Target, subunit RPB8 of a DNA-directed RNA polymerase from the TACK group of archaea: MSKVRLSSVRSDPIFDINILSFESLDRSFEATLEFPKGLIDLKEGMEADLTLGEEGEGDIIMKGVVYKFDDSSRTIEISFHGLLMKLTYSKAAPFKLSQGEEVYLTIKFA

Starting binder, a nanobody of 122 residues: EVQLLESGGGEVQPGGSLRLSCAASGSIFSRNIMSWYRQAPGKQREWVSTIGYDGRKNYAESVKGRFTISRDNAKNTLYLQMSSLRAEDTAVYYCARNGEYRDGGLWILIYWGQGTLVTVKP

Structure prediction before any mutation:
């Protein structure tokens, strides 16, 4: 699990969906996640534990597939049944993932 | 497998009212987070309203005060009461199940209905 901050919540007017931006507290990665409107009250500055891997416990759980893992660009892209996550890391991949793998995203707010 | 079937669409005069229904099956309805979306001709689908498993309601700004979302867990049915209807409310309205509460967390997986047409005429 990694400690992150919800650094922004942006509305995409074309697809009418929220785009959540997360920054890890240790500055090893950042991520964006497409997320439906109206489900949870989300505020910038909220801190959370974020995990990608096996099924866990948390406030939000999403199951998806790693459809791109490109270590040369330091990018992981995951689809949660059409809700997209893009993770960019600085040195080493923060989660042990493989392209094509089913994964769970777990978010637990502080 | 979650299945959703909308009904109640039709033609209505400006200022009129209409109630949409969405019959749900294939899940424990009381655990579901349910939403209404709409899509006008030539536009992208937009969010209208969401009702949580705990009964909390949220609305898009364009419909606040005019639309009311509700649920009847005994009938596995989601409702949208629309009033003070305007021409810009003309759209196909979609029922959606965004997720379910289970095992202490909110599980996000979206299922869609096929839609029901609402036409607001002069």
């Amino acid at each position: 699990m990694s400690k992150v901050r919800l650094s922004s919540v942006r509305s995409d007017p074309i697809f009418d969906i929220n785009i959540l931006s997360f920054e890890s507290l240790d500055r090893s990665f950042e991520a964006t996640l497409e997320f439906p409107k109206g489900l949870i009250d989300l505020k910038e500055g909220m801190e959370a534990d974020l995990t990608l891997g096996e099924e866990g416990e948390g406030d939000i759980i999403m199951k998806g597939v790693v459809y791109k893992f490109d270590d040369s660009s330091r990018t992981i892209e995951i689809s949660f049944h059409g809700l997209l996550m893009k993770l960019t890391y600085s040195k080493a991949a923060p989660f042990k993932l493989s392209q094509g793998e089913e994964v769970y995203l777990t978010i637990k707010f502080a | 497998e979650v299945q959703l079937l909308e009904s109640g669409g039709g033609e209505v005069q400006p200022g009129g009212s209409l109630r949409l229904s969405c019959a749900a099956s294939g899940s424990i309805f009381s655990r579901n987070i349910m939403s209404w979306y709409r899509q006008a001709p030539g536009k992208q689908r937009e969010w209208v309203s969401t009702i949580g498993y705990d009964g909390r309601k949220n609305y898009a700004e364009s419909v606040k005060g005019r639309f009311t979302i509700s649920r009847d867990n005994a009938k596995n049915t989601l409702y949208l009461q629309m009033s003070s209807l305007r021409a810009e409310d003309t759209a196909v309205y979609y029922c959606a199940r965004n997720g379910e509460y289970r095992d202490g967390g909110l599980w996000i997986l979206i299922y869609w209905g096929q839609g029901t047409l609402v036409t607001v005429k002069p």

The site combined strands and loops of the target. The binder's CDR3 loop formed backbone hydrogen bonds with a target strand at Asp59 and Ile61, while CDR2 and nearby framework residues met the target loop around Gly38. The framework also reached target Ile14 and Asp16. All structures and outcomes described here were computed, not measured. Residues are numbered sequentially along each chain, without an antibody numbering scheme.

## Variant 1: T50H and L109T

The variant carrying T50H in CDR2 and L109T in CDR3 seemed, by prediction, to bind far less strongly than the running best, then the starting design. Binder Thr50 had rested against target Gly38, and binder Leu109 against target His81. No reliable arrangement of the complex emerged, and the effect of a bulkier ring at one position could not be separated from that of a smaller, polar side chain at the other.

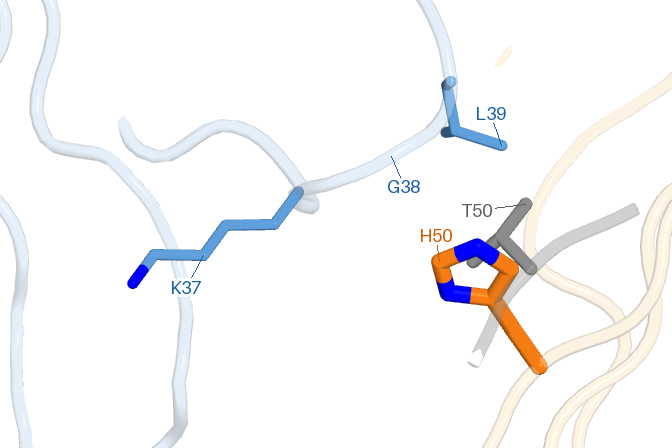
The T50H substitution, with the old side chain in gray, the new one in orange, and target Lys37, Gly38 and Leu39 in blue. Each close-up shows one of several predicted models, with close polar atoms joined by dashes; the discussion ignores those that don't recur across predictions.

## Variant 2: N98R

Modelled binding by the N98R variant trailed far behind that of the running best. Asn98, in CDR3, had touched target Leu39, whereas the arginine variant could not be placed with confidence. A long, charged side chain was probably ill suited to this nonpolar neighbour.

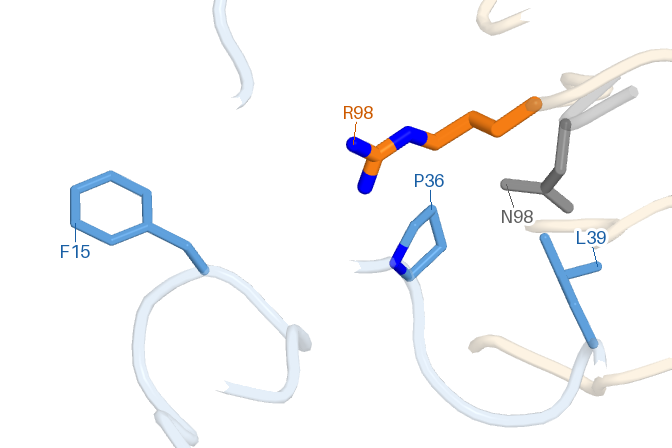
N98R beside target Phe15, Pro36 and Leu39.

## Variant 3: W107I

Predicted affinity for the W107I variant fell sharply. In CDR3, Trp107 had spread its indole ring across target Glu55, Ile61 and Tyr104. The new complex was too uncertain to interpret, but a short, β-branched isoleucine may have been unable to span that surface despite remaining hydrophobic.

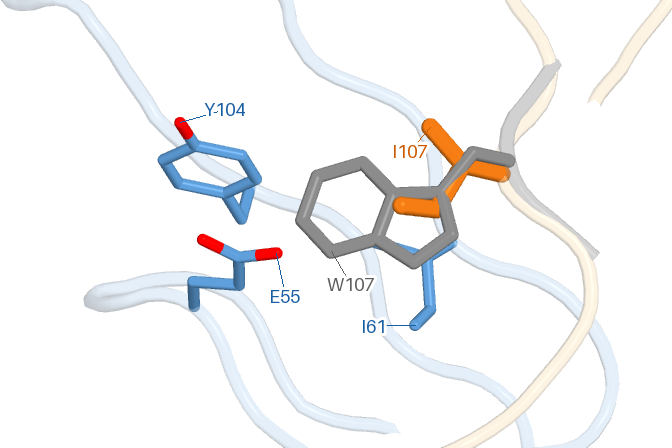
W107I with target Glu55, Ile61 and Tyr104.

## Variant 4: I33V

The I33V substitution, in CDR1, helped predicted binding, and this variant became the running best. Isoleucine and valine alike only grazed target Leu39, so the contacts at this position did not explain the gain. Removing one carbon while keeping the β-branch may have eased local packing.

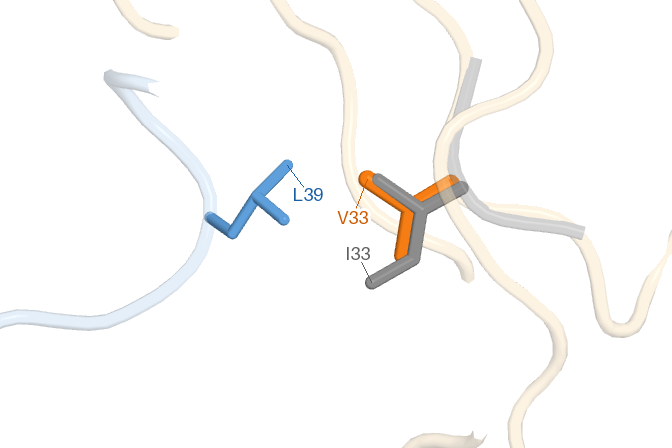
I33V near target Leu39.

## Variant 5: T50W

With Val33 carried forward, the T50W variant appeared in the calculations to bind much more weakly than the running best. Its position on the target was unresolved. Binder Thr50 had lain against target Gly38, and since glycine offers only backbone, so close an approach probably left little room for an indole.

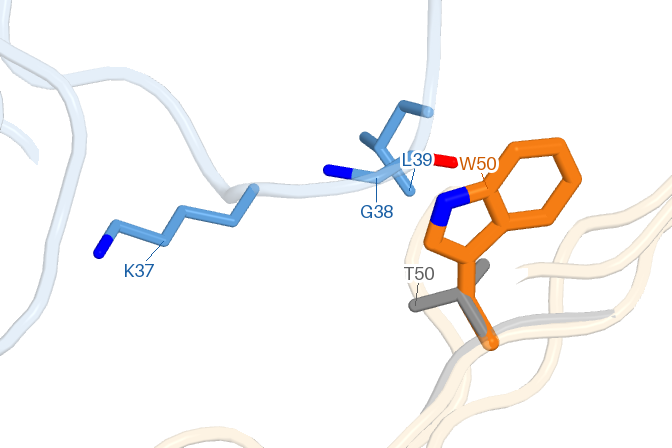
T50W overlaid on the earlier design's pose, with target Lys37, Gly38 and Leu39.

## Variant 6: G104E and L106I

Computed binding by the variant combining G104E and L106I, both in CDR3, fell far short of that of the running best. Binder Gly104 had scarcely reached target Gly58. Glutamate made a backbone hydrogen bond to that residue and contacted target Glu57 and Ile61, but brought its negative charge close to target Glu55.

Binder Ile106 kept the backbone bonds to target Asp59 and Ile61 while exchanging target Leu39 for Ile40, and binder Ile108 gained contact with target Pro36. Charge repulsion or altered packing could have outweighed the added contacts, but neither substitution was tested alone.

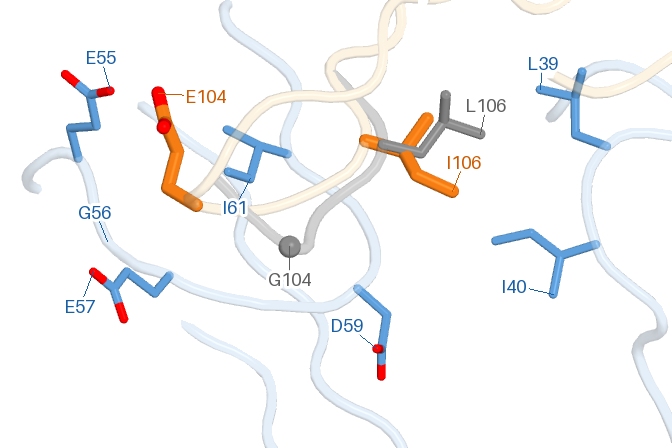
L106I and G104E among target residues including Leu39, Ile40, Glu55, Glu57, Asp59 and Ile61.

## Variant 7: L106Y

Predicted affinity for the L106Y variant went down. Tyrosine preserved the leucine's backbone bonds and its contact with target Leu39, and also reached target Ile40. Elsewhere, binder Thr50 gained a hydrogen bond to the backbone of target Lys37 and binder Ile108 met target Pro36, but binder Asn98 lost touch with Leu39. The larger ring may have disturbed the fit around that target leucine.

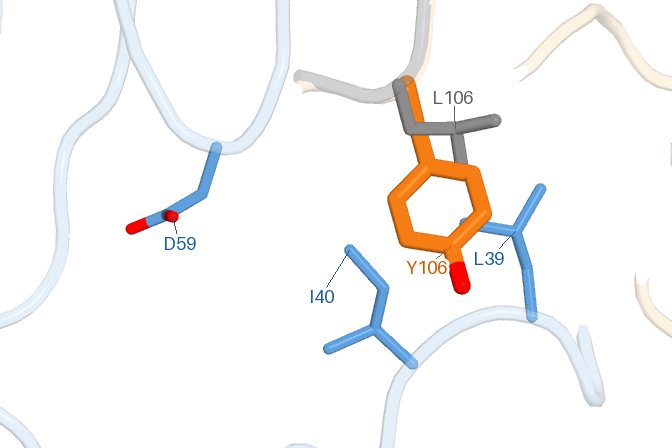
L106Y alongside target Leu39, Ile40 and Asp59.

## Variant 8: T50Y

The T50Y substitution severely hurt modelled binding. The threonine's contact with target Gly38 gave way to a complex with no dependable geometry. As with tryptophan, an aromatic ring was probably too bulky for the space between CDR2 and the target loop.

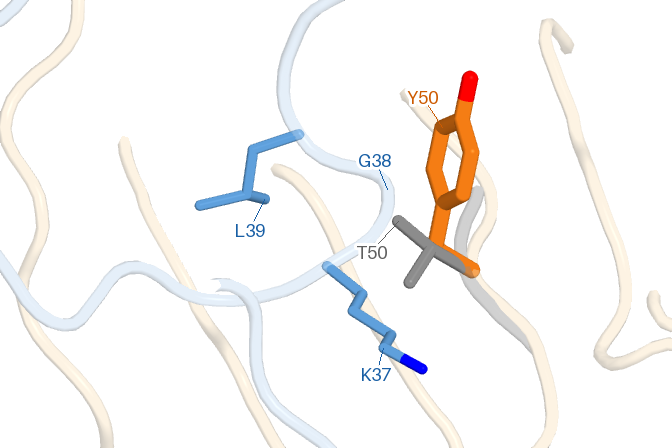
T50Y at the target loop containing Lys37, Gly38 and Leu39.

## Variant 9: I108L

The I108L variant seemed, in the model, to bind far less strongly than the running best. Ile108, in CDR3, had nestled among target Phe35, Leu39, Ile60 and Met62, with a backbone hydrogen bond to target Ile61. Leucine retained all of these except Ile60, and binder Asn58 gained packing against target Gly38. The visible change was small for so large a loss, but it suggested that this hydrophobic pocket was sensitive to where the side chain branched.

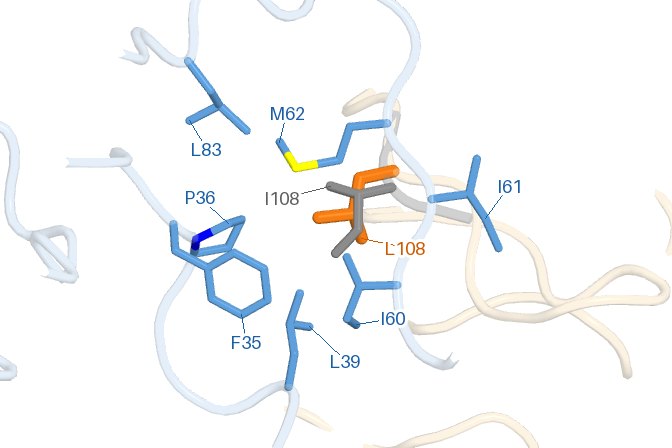
I108L amid target residues including Phe35, Leu39, Ile60 and Met62.

## Variant 10: T50Q and W107F

Predicted binding by the variant with T50Q and W107F lagged far behind that of the running best, and no trustworthy complex was obtained. Glutamine lengthened the side chain that had faced target Gly38, while phenylalanine shrank the ring that had covered target Glu55, Ile61 and Tyr104. Either change, or both, could have been responsible.

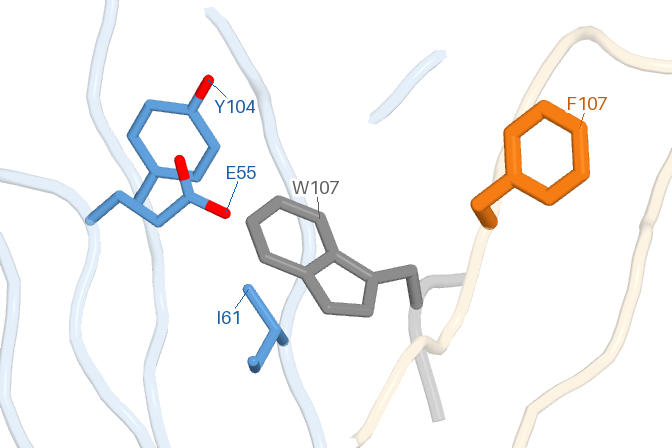
W107F with target Glu55, Ile61 and Tyr104.

## Variant 11: G104V

Computed affinity for the G104V variant dropped steeply. Binder Gly104 had only brushed target Gly58, and the valine variant had no well-defined placement, so contacts offered little explanation. Glycine permits backbone angles that other residues adopt poorly, and CDR3 may have needed that freedom, an inference also compatible with the variant containing G104E.

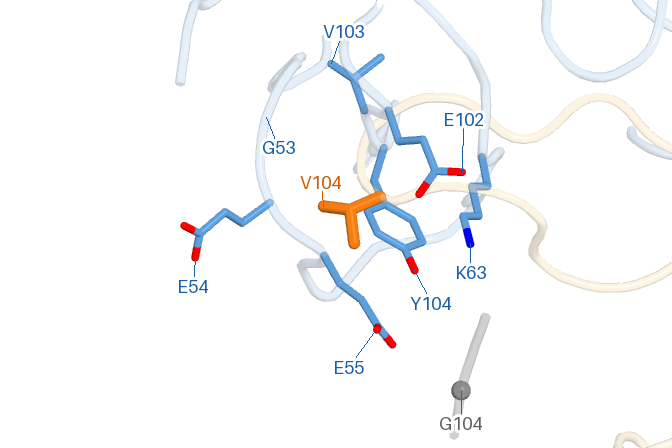
G104V superimposed on the earlier design's pose, with target residues including Glu55, Lys63 and Tyr104.

## Variant 12: W107Q

The W107Q substitution greatly weakened predicted binding. Glutamine formed a hydrogen bond to target Glu55 and still touched target Ile61, but lacked the tryptophan's contact with target Tyr104. A polar bond, formed in competition with water, apparently could not repay the loss of nonpolar packing.

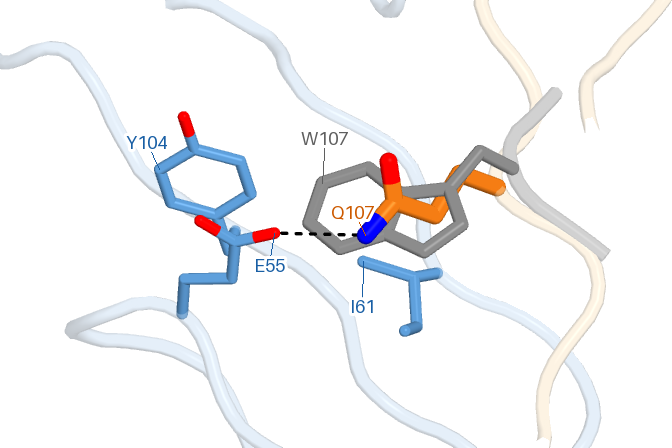
W107Q beside target Glu55, Ile61 and Tyr104.

## Variant 13: V33L

By prediction, the V33L variant appeared to bind much less strongly than the running best. Binder Val33 had made only glancing contact with target Leu39, and the leucine variant could not be reliably positioned. Although contacts did not account for the loss, the order of valine, isoleucine and leucine suggested a preference for a compact, β-branched residue.

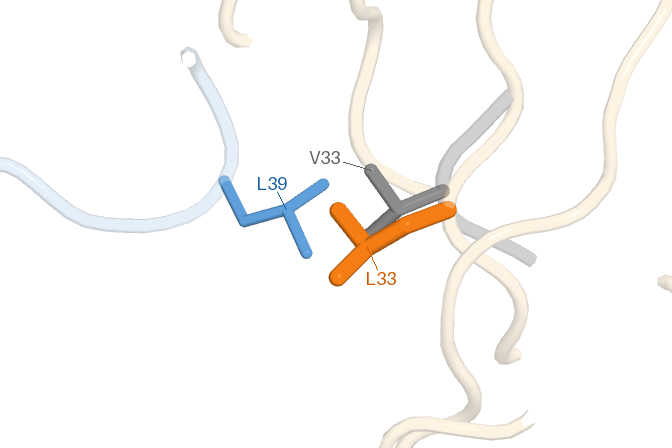
V33L near target Leu39.

## Variant 14: I108R

Modelled binding by the I108R variant was far below that of the running best, with no convincing bound arrangement. The isoleucine had sat among target Phe35, Leu39, Ile60 and Met62. Arginine would presumably have had to shed water and bury its charge among these nonpolar groups.

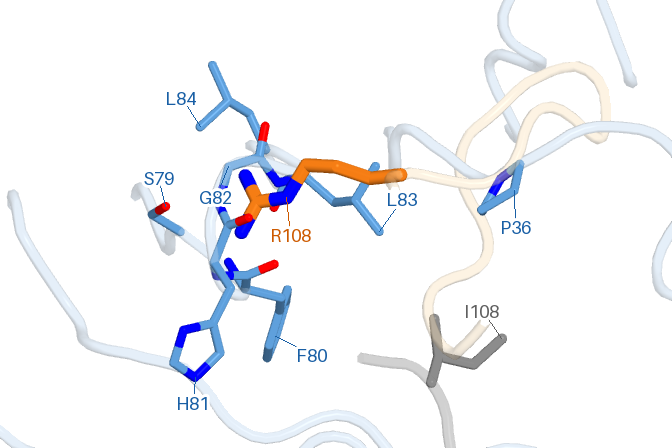
I108R laid onto the earlier design's pose, with target residues including Pro36, His81 and Leu83.

## Variant 15: T50K

Predicted affinity for the T50K variant declined greatly, and its contacts could not be established. Where threonine had fitted against target Gly38, lysine would have added length and a positive charge beside a loop already bearing target Lys37. Size was the simplest common explanation, since every replacement tried at binder position 50 was larger than threonine.

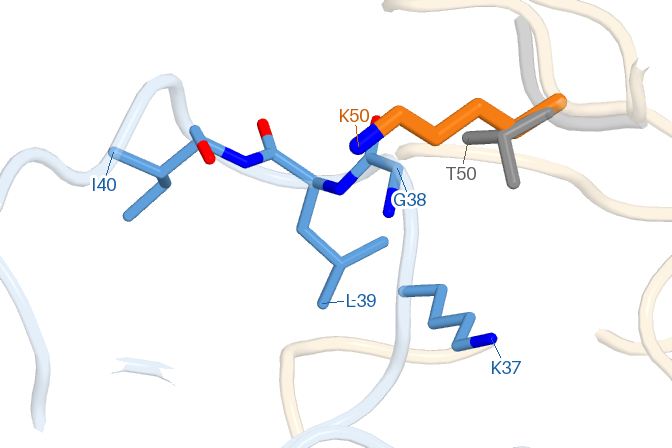
T50K overlaid on the earlier design's pose, with target Lys37, Gly38, Leu39 and Ile40.

## Variant 16: N98M and W107M

Together, N98M and W107M improved predicted binding, and this variant became the running best. Binder Met98 kept the asparagine's contact with target Leu39 and added target Pro36. Binder Met107 gave up the tryptophan's contact with target Glu55 but held target Ile61 and Tyr104, while binder Asn58 gained packing against target Gly38.

Flexible, unbranched and largely nonpolar, methionine may have adapted to both surfaces, without the charge of arginine at 98 or the short reach of isoleucine and polarity of glutamine at 107. Neither substitution was isolated, so the gain could be assigned only to the pair.

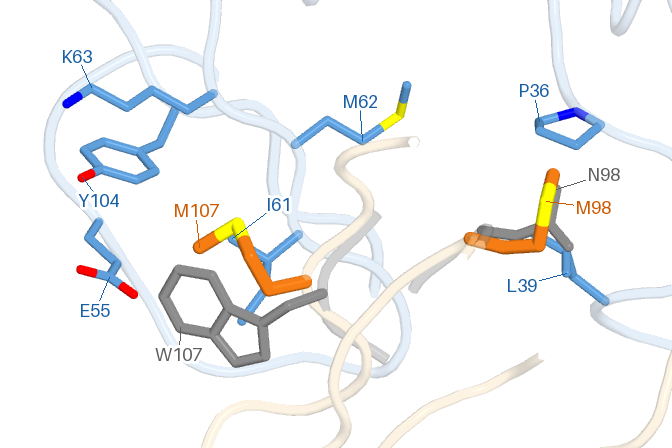
W107M and N98M with target residues including Pro36, Leu39, Glu55, Ile61 and Tyr104.

## Variant 17: I108W

With both methionines retained, the I108W variant seemed in the model to bind far more weakly than the running best. Binder Ile108 had contacted target Phe35, Leu39 and Met62 while its backbone bonded to target Ile61. The tryptophan variant yielded no credible placement, perhaps because the pocket could not accept an indole without parting the paired backbones.

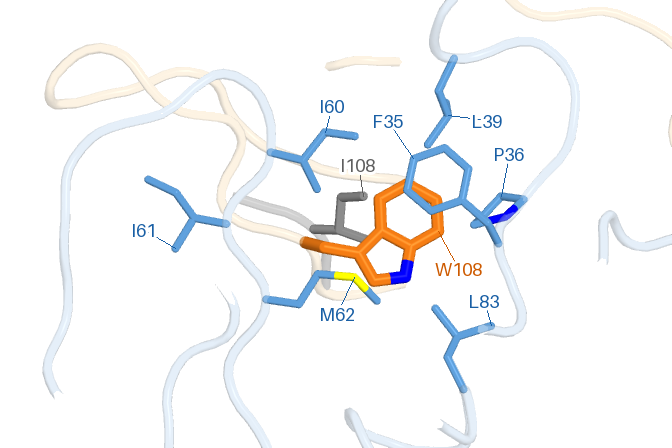
I108W superimposed on the earlier design's pose, with target residues including Phe35, Leu39, Ile61 and Met62.

## The resulting design and the preferences of the site

The best design overall carried I33V, N98M and W107M: EVQLLESGGGEVQPGGSLRLSCAASGSIFSRNVMSWYRQAPGKQREWVSTIGYDGRKNYAESVKGRFTISRDNAKNTLYLQMSSLRAEDTAVYYCARMGEYRDGGLMILIYWGQGTLVTVKP

It was predicted to bind far better than the starting design, with a confidently modelled interface. It also showed a salt bridge from binder Arg102 to target Glu55 and a hydrogen bond from binder Gln44 to the backbone of target Ile14.

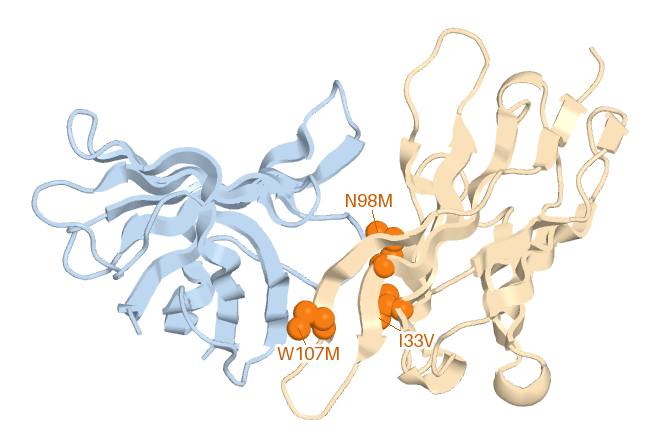
The whole final complex, with the target in pale blue, the binder in pale orange, and the side chains changed by I33V, N98M and W107M as orange spheres.

The predictions favored a CDR3 that paired its backbone with target Asp59 and Ile61 and presented nonpolar side chains of particular shapes. On the binder, these were leucine at 106 against target Leu39, isoleucine at 108 in the pocket by target Phe35 and Met62, and, as a pair, methionines at 98 and 107, the former on target Pro36 and Leu39 and the latter on target Ile61 and Tyr104. Binder Trp47 and Asn58, which were never varied, supported the interface around target Gly38.

Elsewhere on the binder, the predictions favored small residues: threonine at 50, valine at 33 and glycine at 104. They disfavored added bulk at those positions, arginine at 98, tyrosine at 106, isoleucine or glutamine at 107, and every replacement tried at 108, even leucine. Additional contacts were not enough in themselves, and appeared to count for little when accompanied by neighbouring like charges or disturbed hydrophobic packing.